The target is a nucleotidyltransferase domain-containing protein from Pseudomonadota.

Target sequence: MTGMDLTPEQGATLQVLLRRFLPGVTVWAYGSRVKGTARPYSDLDLMVFTTPAQSSLVSELREALDESNLPFLVDVLVWDDLPASFHRNIEEKYAVVQEGNENQR

Starting antibody Fv, each chain numbered sequentially: VH: QVQLQQSGAELVRAGSSVKMSCKASGYTFTKSWLNWVKQRPGQGLEWIGYIKPKDGFKSYNEKFKGKTTLTVDRSSSTAYMQLRSLTSEDAAVYFCARYERVGVELVVNVFASWGQGTTLTVSS VL: DIQMTQTTSSLSASLGDRVTISCRASQDIDFKLNWYQQKPDGTVKLLIYYASNLHSGVPSRFSGSGSGTDYSLTISNLEHEDIATYFCQQRKDIHRTFGGGTKLEIK

Predicted complex (target, then binder):
């Protein structure tokens, strides 16, 4: 959870939710919080490497993030839903939030 | 169908307080953040703050701290905004607006549903 | 706070015209910009999100573009129902800020 300008409590909240809804899924952070340009309470940008079969879990994660005590919005985007140009932009600067297992996509 | 129904127009004396309401229907009240927005006559929109109905957490635009109190009543699915120490600068239309997730591939939160507005007039 | 500037406060155009409404942010907002329409009766609705994505139910004659600090809303083939005030809004920061609005009238 390091490298994203989160408090330890915020990082723990995020980790609990990611393990609950997306266990074993690779998750990256990108955007201002990893580029060092975040302002207080800037949105958190997450990229998840889920399969289409996991789409309901992604929706449940988004809902749980909104209902959590995090004081900022969390955007959750699915890697396979985005065009290659978007991929290239994110690959320039990201932080690993959760390591996927061998079944990650 | 999502509705945000706001309380009626208010005429209130300078120096006093007012409390206006935003009653939500057509969705689960605790699943979306509610925002308040001010619009003075002939002017733009100004974000006041939001409240999370599930736990009552709130965040304010710094300009409105001390002026504004946001609350919710979960049992009636109603959000409230109280303005204190009214001056002529507070005369405006006030909107409540719901953060909603929109999009299919690019899913983001936006102000998609708006109340009809509550007009506040401040008399001397 | 991030300031949003719409330098044109009012605009007059004819039915069928194409108009472009500009919005400038005081800093890079990474496409995190929405456009809203406020009808004369005060009703507000979302048109465009994330700079260029058309909200469900919005006519395709509306489009958004831009990047960095400079964004635009384009309305092609103007119709009478397009009489409204148009606001941009950034969502990069939790303290959402709006442009001052551009009032569109039909000649």
């Amino acid at each position: 959870m390091t490298g994203m300008d989160l408090t330890p409590e915020q990082g723990a909240t995020l980790q609990v939710l990611l393990r609950r809804f997306l266990p074993g899924v690779t998750v990256w952070a990108y955007g201002s919080r990893v580029k060092g340009t975040a302002r207080p309470y800037s949105d958190l940008d997450l990229m998840v490497f889920t399969t289409p079969a996991q789409s309901s879990l992604v929706s449940e994660l988004r809902e749980a993030l909104d209902e959590s005590n995090l004081p900022f919005l969390v955007d959750v985007l699915v890697w396979d839903d985005l065009p290659a140009s978007f991929h290239r932009n994110i690959e320039e600067k990201y932080a690993v939030v959760q390591e996927g297992n061998e079944n990650q996509r | 169908q999502v509705q945000l129904q706001q309380s009626g127009a208010e005429l209130v004396r300078a120096g006093s307080s007012v409390k206006m309401s935003c009653k939500a229907s057509g969705y689960t009240f605790t699943k979306s953040w509610l925002n308040w927005v001010k619009q003075r006559p002939g002017q733009g929109l100004e974000w006041i703050g939001y409240i999370k109905p599930k736990d009552g957490f709130k965040s304010y635009n710094e300009k409105f701290k001390g002026k504004t109190t946001l609350t919710v009543d979960r049992s009636s699915s109603t959000a409230y905004m109280q303005l204190r120490s009214l001056t002529s600068e507070d005369a405006a239309v006030y909107f409540c607006a719901r953060y909603e997730r929109v999009g299919v591939e690019l899913v983001v939160n936006v102000f998609a549903s708006w109340g009809q507005g509550t007009t506040l007039t401040v008399s001397s | 706070d991030i300031q949003m500037t719409q330098t044109t406060s009012s605009l007059s155009a004819s039915l069928g015209d194409r108009v472009t409404i500009s919005c400038r942010a005081s800093q890079d907002i990474d496409f995190k910009l929405n456009w809203y329409q406020q009808k004369p009766d005060g009703t507000v609705k979302l048109l465009i999100y994330y700079a260029s994505n058309l909200h469900s139910g919005v006519p395709s004659r509306f489009s958004g573009s831009g990047s960095g600090t400079d964004y635009s809303l384009t309305i092609s083939n103007l119709e009478h129902e397009d009489i409204a005030t148009y606001f941009c809004q950034q969502r990069k920061d939790i303290h959402r800020t709006f442009g001052g609005g551009t009032k569109l009238e039909i000649k």

All structures and binding effects described here are computed estimates, not measurements, and only experiments could confirm them.

## VH Val108Phe / VL Arg91His / VL Arg96Ile

All three edits fall in the third CDR loops. In the starting design, VH Val108 packs on target Asp75, VL Arg91 forms salt bridges with target Asp43 and Asp75, and VL Arg96 forms another with Asp43. The predicted change in binding is a large decrease, so the starting design remains the parent. Phe108 now packs on target Leu77, His91 makes only slight contact with the two aspartates, and Ile96 has no steady contact. The likely reason is lost charge pairing, though the three edits are not separated.

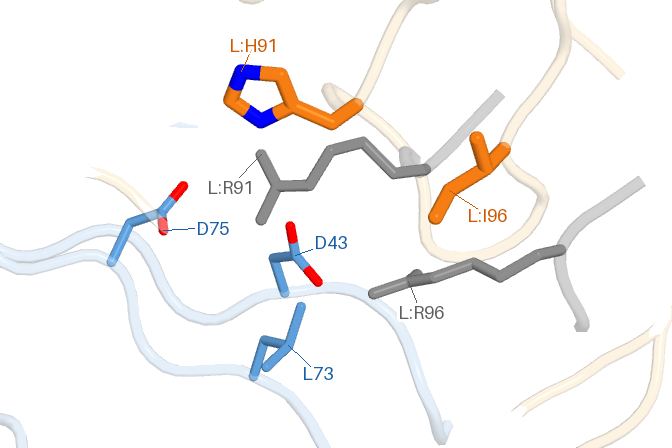
Close-up of VL Arg91His and Arg96Ile, with the old side chains gray, the new ones orange and target residues, including Asp43 and Asp75, blue. These views use one predicted model apiece and draw its polar contacts as dashes; the text counts only contacts that most of the models share.

## VH Trp33Phe

Trp33, in CDR-H1, packs on target Phe72 and Leu73 and hydrogen-bonds to the backbone of target Asp66. Engagement of the target is predicted to intensify plainly, and Phe33 is carried into the new parent. Phe33 gives up the hydrogen bond but packs on target Pro71 as well as Phe72 and Leu73. The smaller, wholly nonpolar ring probably suits this greasy patch better. VH Asn109 also gains hydrogen bonds to target Asp75.

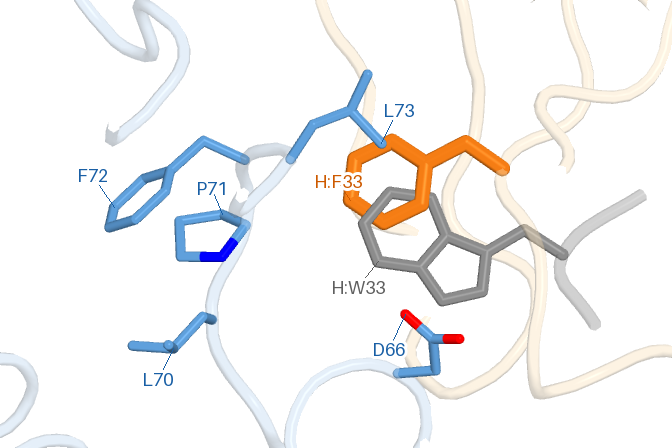
Close-up of VH Trp33Phe beside target Asp66, Pro71, Phe72 and Leu73.

## VL Asp93Asn

Asp93, in CDR-L3, packs on target Arg39 and forms a salt bridge with it. One would expect the edited design, on these predictions, to bind the target more weakly than the parent, which therefore stands. Asn93 is close in size to aspartate but carries no charge, and it only grazes Arg39. Since this is the sole edit, loss of the charge pair is the natural inference.

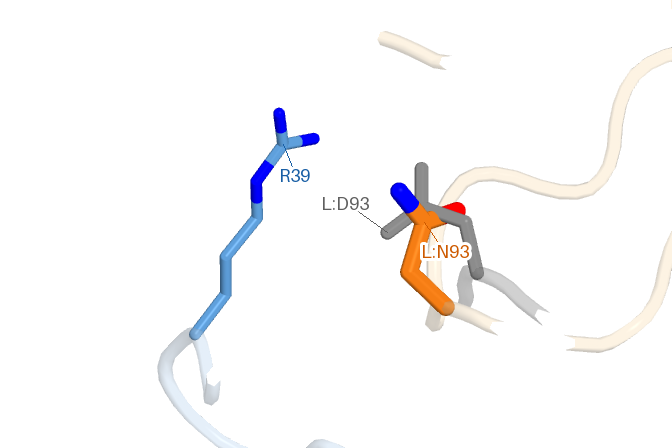
Close-up of VL Asp93Asn beside target Arg39.

## VH Phe33Trp / VH Lys54Val / VH Asn109Ile

In the parent, Phe33 packs on target Pro71, Phe72 and Leu73. Lys54, in CDR-H2, packs on target Glu67 and hydrogen-bonds to its backbone, while Asn109, in CDR-H3, packs on target Leu73 and hydrogen-bonds to Asp75. With these edits the binder ends up, by prediction, binding worse, and the parent is kept. Trp33 regains the hydrogen bond to the Asp66 backbone but loses Pro71. Val54 and Ile109 keep their packing but not their hydrogen bonds, as expected of nonpolar side chains. The share of each edit is unknown.

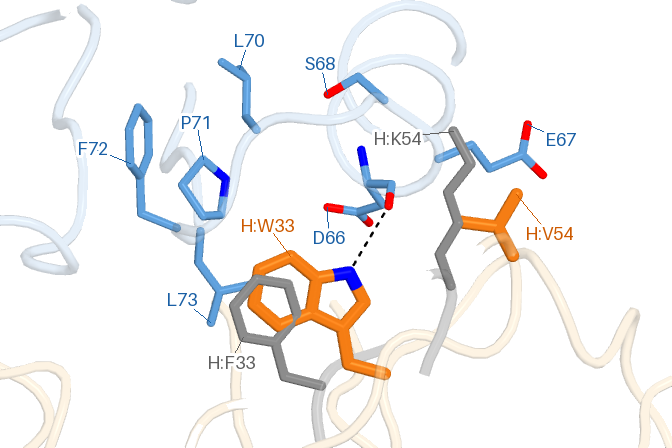
Close-up of VH Phe33Trp and Lys54Val, with target Asp66, Glu67, Pro71, Phe72 and Leu73 among the residues drawn.

## VH Lys58Thr

Lys58 sits in CDR-H2 and has no steady contact with the target. In the edited design, modelled recognition of the target is intact, about equal to the parent's, and the edit is not carried forward. Thr58 makes no steady contact either, so exchanging a long charged side chain for a short polar one probably matters little here.

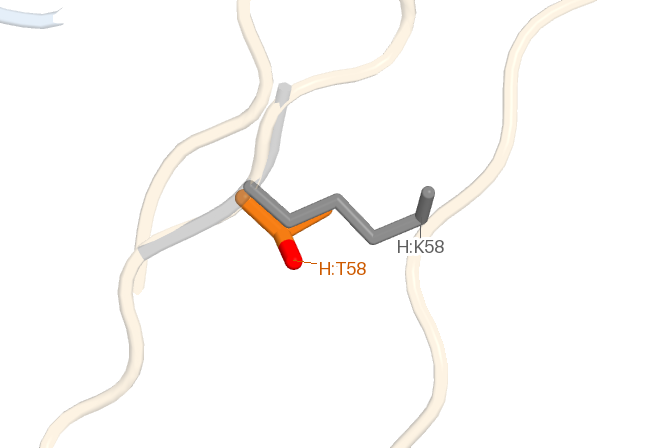
Close-up of VH Lys58Thr, where no target residue lies close enough to be drawn.

## VH Phe33Ala / VH Val107Met / VL Tyr50Phe

Phe33 packs on target Pro71, Phe72 and Leu73, Val107 in CDR-H3 on target Arg62, and VL Tyr50 in CDR-L2 on target Phe86. The computed verdict is a heavy loss, and the parent stays. Ala33 has no steady contact, whereas Met107 still packs on Arg62 and Phe50 reaches target Leu77 as well as Phe86. The missing aromatic ring at position 33 is the likeliest cause, but the edits arrive together and the Asn109 hydrogen bonds to Asp75 also disappear.

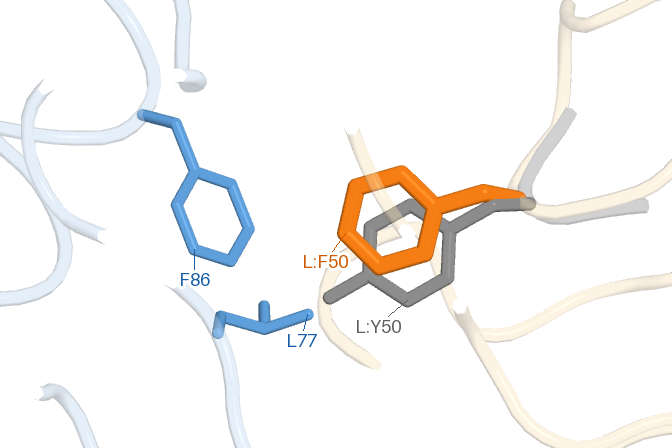
Close-up of VL Tyr50Phe beside target Leu77 and Phe86.

## VH Ser59Gln / VH Tyr99Arg / VL Arg91Tyr

Ser59, in CDR-H2, lies at the edge of contact with target Tyr41. Tyr99, in CDR-H3, packs on target Leu73, and VL Arg91 forms salt bridges with target Asp43 and Asp75. Binding is predicted to decrease greatly, leaving the parent in place. The model does not place the three new side chains reliably, so their contacts cannot be read. Tyrosine does lack the positive charge that Arg91 offers the two aspartates, which may contribute.

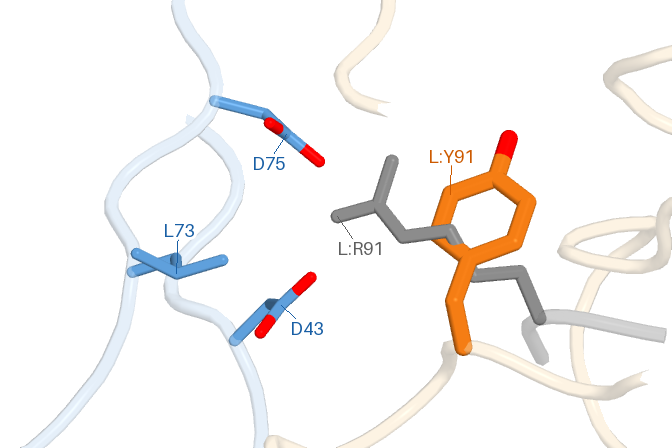
Close-up of VL Arg91Tyr, with target Asp43, Leu73 and Asp75 drawn.

## VH Tyr50Ile

Tyr50, in CDR-H2, hydrogen-bonds to the backbone of target Pro71. Predicted engagement of the target wanes sharply, and the parent is retained. Ile50 has no steady contact with the target, and VH Phe33 loses its packing on Pro71. Isoleucine cannot form a side-chain hydrogen bond, which probably explains much of the loss, as no other residue is edited.

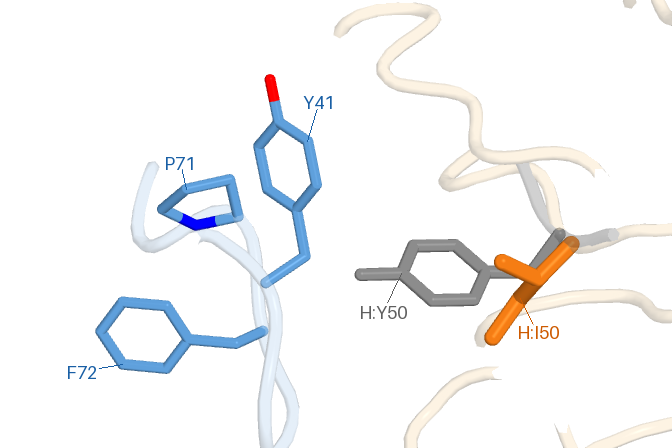
Close-up of VH Tyr50Ile beside target Tyr41, Pro71 and Phe72.

## VH Glu105His / VL Tyr50Ala / VL Asp93Tyr

Glu105, in CDR-H3, packs on target Asp81, VL Tyr50 packs on target Phe86, and VL Asp93 pairs with target Arg39. One would expect this design, as modelled, to bind the target far more weakly than the parent, which remains in use. His105 still packs on Asp81, Ala50 touches nothing steadily, and Tyr93 turns to target Ser32 and Thr37, hydrogen-bonding to the latter. Losing both the ring at position 50 and the charge at 93 may be responsible, in proportions that cannot be told.

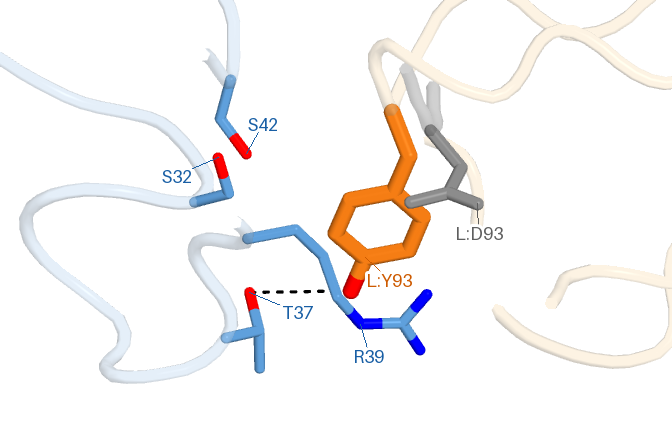
Close-up of VL Asp93Tyr beside target Ser32, Thr37, Arg39 and Ser42.

## VH Glu105Asp / VL Ile94Leu / VL His95Pro

Glu105 packs on target Asp81. In CDR-L3, Ile94 packs on target Arg39, Tyr41 and Ser42, and His95 packs on and hydrogen-bonds to Arg39. With these edits the binder ends up, by prediction, binding better, and all three join the parent. Asp105 sits near the like-charged Asp81, Leu94 packs on Tyr41 and makes a backbone hydrogen bond to Arg39, and Pro95 only brushes Arg39. VL Asp93 loses its salt bridge with Arg39, while VL Asp30 gains a hydrogen bond to target Asn89. These mixed contacts do not clearly explain the gain.

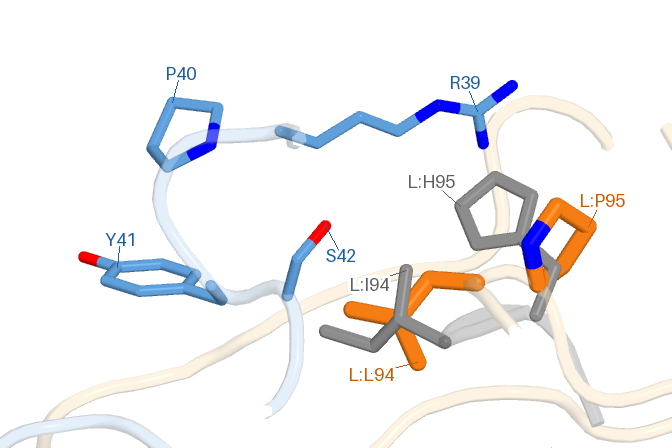
Close-up of VL Ile94Leu and His95Pro beside target Arg39, Pro40, Tyr41 and Ser42.

## VH Asp105Ser / VH Leu106Phe / VH Val107Glu

These CDR-H3 neighbors differ in role: Asp105 lies near target Asp81, Leu106 packs on target Leu77, and Val107 packs on target Arg62. Recognition of the target is predicted to be poorer, and the parent is unchanged. Yet Phe106 packs on target Leu77, Leu82 and Phe86, and Glu107 adds a salt bridge with Arg62. Ser105 barely meets Asp81. The contacts at the edited positions do not account for the loss.

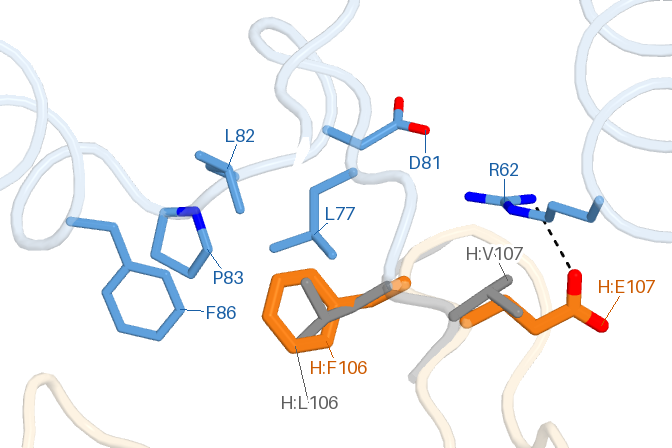
Close-up of VH Leu106Phe and Val107Glu, with target Arg62, Leu77, Leu82 and Phe86 among the residues drawn.

## VH Lys52Val / VH Val108Asn / VL Phe31Tyr

Lys52, in CDR-H2, hydrogen-bonds to the backbone of target Ser68 and Leu70. Val108 packs on target Asp75, and VL Phe31, in CDR-L1, packs on target Ser85 and Phe86. The computed verdict is a severe loss, so the parent carries on. Val52 and Asn108 are left with marginal contacts, while Tyr31 keeps Phe86 and hydrogen-bonds to Ser85. Valine cannot replace the lysine's hydrogen bonds, a plausible contributor among three joint edits.

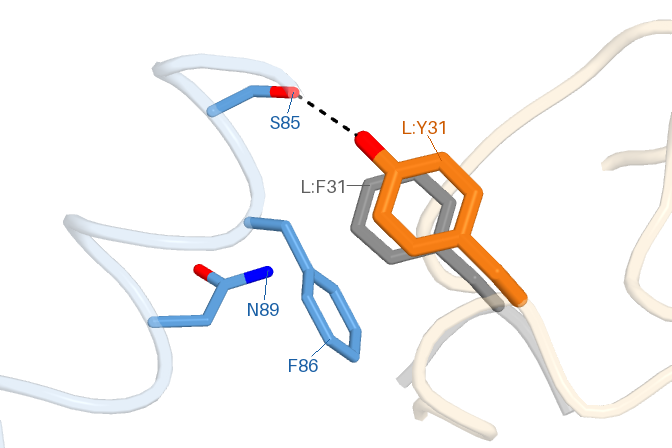
Close-up of VL Phe31Tyr beside target Ser85, Phe86 and Asn89.

## VH Asp105Ser

Here the Asp105 edit is made alone, at the position facing target Asp81. The predicted change in binding is essentially none, and Asp105 stays in the parent. Ser105 packs on Asp81 without a like charge, but VL Asp30 loses its hydrogen bond to target Asn89; these effects may offset each other. Ser105 is therefore unlikely to explain the weaker prediction when it accompanies Phe106 and Glu107.

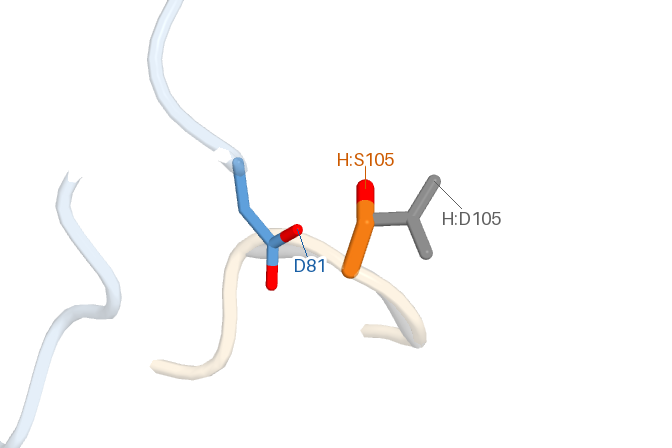
Close-up of VH Asp105Ser beside target Asp81.

## VH Tyr99Pro / VH Phe111Met / VL Lys92Tyr

Tyr99 packs on target Leu73, and Phe111, also in CDR-H3, has no steady target contact. VL Lys92, in CDR-L3, lies near the like-charged target Lys35. Engagement of the target is predicted to intensify plainly, and all three edits enter the parent. Pro99 still packs on Leu73, Met111 remains out of contact, and Tyr92 packs on target Ser32. Relief of the lysine repulsion is a reasonable explanation, though no edit is isolated.

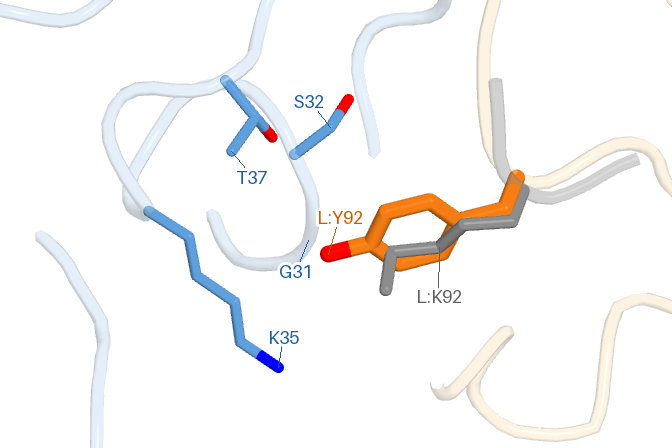
Close-up of VL Lys92Tyr beside target Gly31, Ser32, Lys35 and Thr37.

## VH Val108Gln

Val108 packs on target Asp75. One would expect the edited design, going by the model, to bind the target more weakly than the parent, which is kept. Gln108 makes only faint contact with target Asp75 and Leu77. A longer, polar side chain seems a poor substitute for compact, nonpolar valine, and here no other edit clouds the comparison.

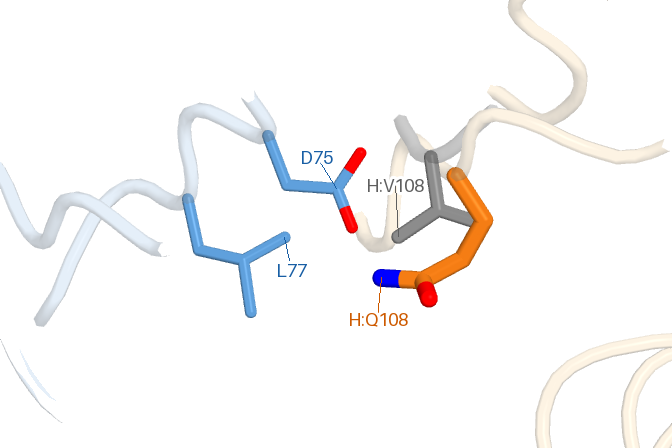
Close-up of VH Val108Gln beside target Asp75 and Leu77.

## VH Asp55His / VH Arg101His / VL Asp93Asn

Asp55, in CDR-H2, barely meets target Asn69. Arg101, in CDR-H3, packs on target Arg62, forms a salt bridge with target Asp66 and hydrogen-bonds to the Val74 backbone. VL Asp93 now packs on target Ser32 and hydrogen-bonds to Ser42. With these edits the binder ends up, by prediction, binding worse, and the parent holds. His55 and Asn93 gain hydrogen bonds to the backbones of target Ser68 and Thr37, respectively. His101 keeps only a hydrogen bond to Asp66 and packing on Arg62; its weaker positive charge may be the cost.

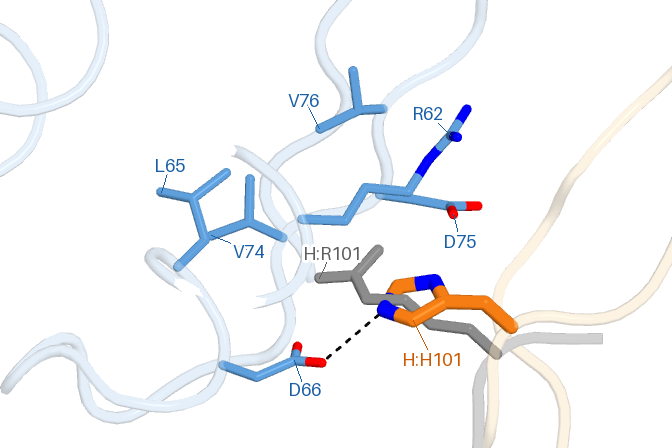
Close-up of VH Arg101His, with target Arg62, Asp66 and Val74 among the residues drawn.

## VH Leu106Arg / VL Asp30Asn / VL Arg96Tyr

Leu106 packs on target Leu77, VL Asp30 in CDR-L1 lies at the margin of target Asn89, and VL Arg96 forms a salt bridge with target Asp43. Recognition of the target is predicted to be poorer, and the parent is not replaced. Arg106 pairs with target Glu63 instead of packing on Leu77, Asn30 hydrogen-bonds to Asn89, and Tyr96 retains a hydrogen bond to Asp43 but no opposite charge. Loss of that charge pair may outweigh the gains, but the edits are not separated.

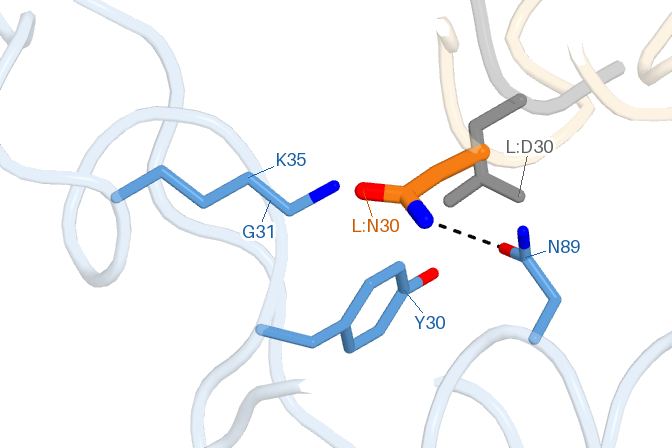
Close-up of VL Asp30Asn beside target Tyr30, Gly31, Lys35 and Asn89.

The overall best is the parent formed by VH Tyr99Pro / VH Phe111Met / VL Lys92Tyr on top of the earlier carried edits, and it is predicted to bind far better than the starting design.

Final sequence: VH: QVQLQQSGAELVRAGSSVKMSCKASGYTFTKSFLNWVKQRPGQGLEWIGYIKPKDGFKSYNEKFKGKTTLTVDRSSSTAYMQLRSLTSEDAAVYFCARPERVGVDLVVNVMASWGQGTTLTVSS VL: DIQMTQTTSSLSASLGDRVTISCRASQDIDFKLNWYQQKPDGTVKLLIYYASNLHSGVPSRFSGSGSGTDYSLTISNLEHEDIATYFCQQRYDLPRTFGGGTKLEIK

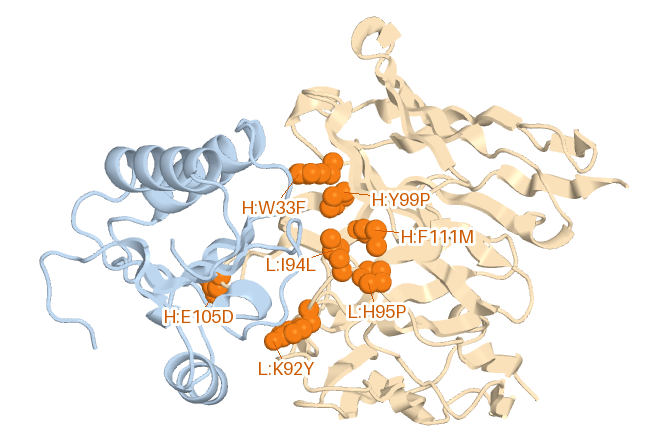
The whole final complex, with the target pale blue, the binder pale orange and the side chains that differ from the start shown as orange spheres.

## What this target wants from a binder

The predictions favor an aromatic, nonpolar side chain at VH 33, against target Pro71, Phe72 and Leu73; phenylalanine does better than tryptophan, and alanine appears only in a much weaker design. VH 50 needs tyrosine's hydrogen bond to the Pro71 backbone, and isoleucine alone is costly. VH 108 favors compact, nonpolar valine over glutamine.

Target Asp43 and Asp75 call for positive charge, supplied by VL Arg91 and Arg96. Every replacement tried there falls in a weaker design, but always in company. The same caution covers VH Lys52 and Arg101, which appear worth keeping. At VL 93, aspartate is clearly preferred to asparagine while it pairs with target Arg39; once that pairing is gone, its value is less certain.

VH 58 and 105 tolerate change. What to avoid is stripping charge from the arginines facing the aspartates, putting polar groups at VH 108, and, more tentatively, placing a lysine near target Lys35.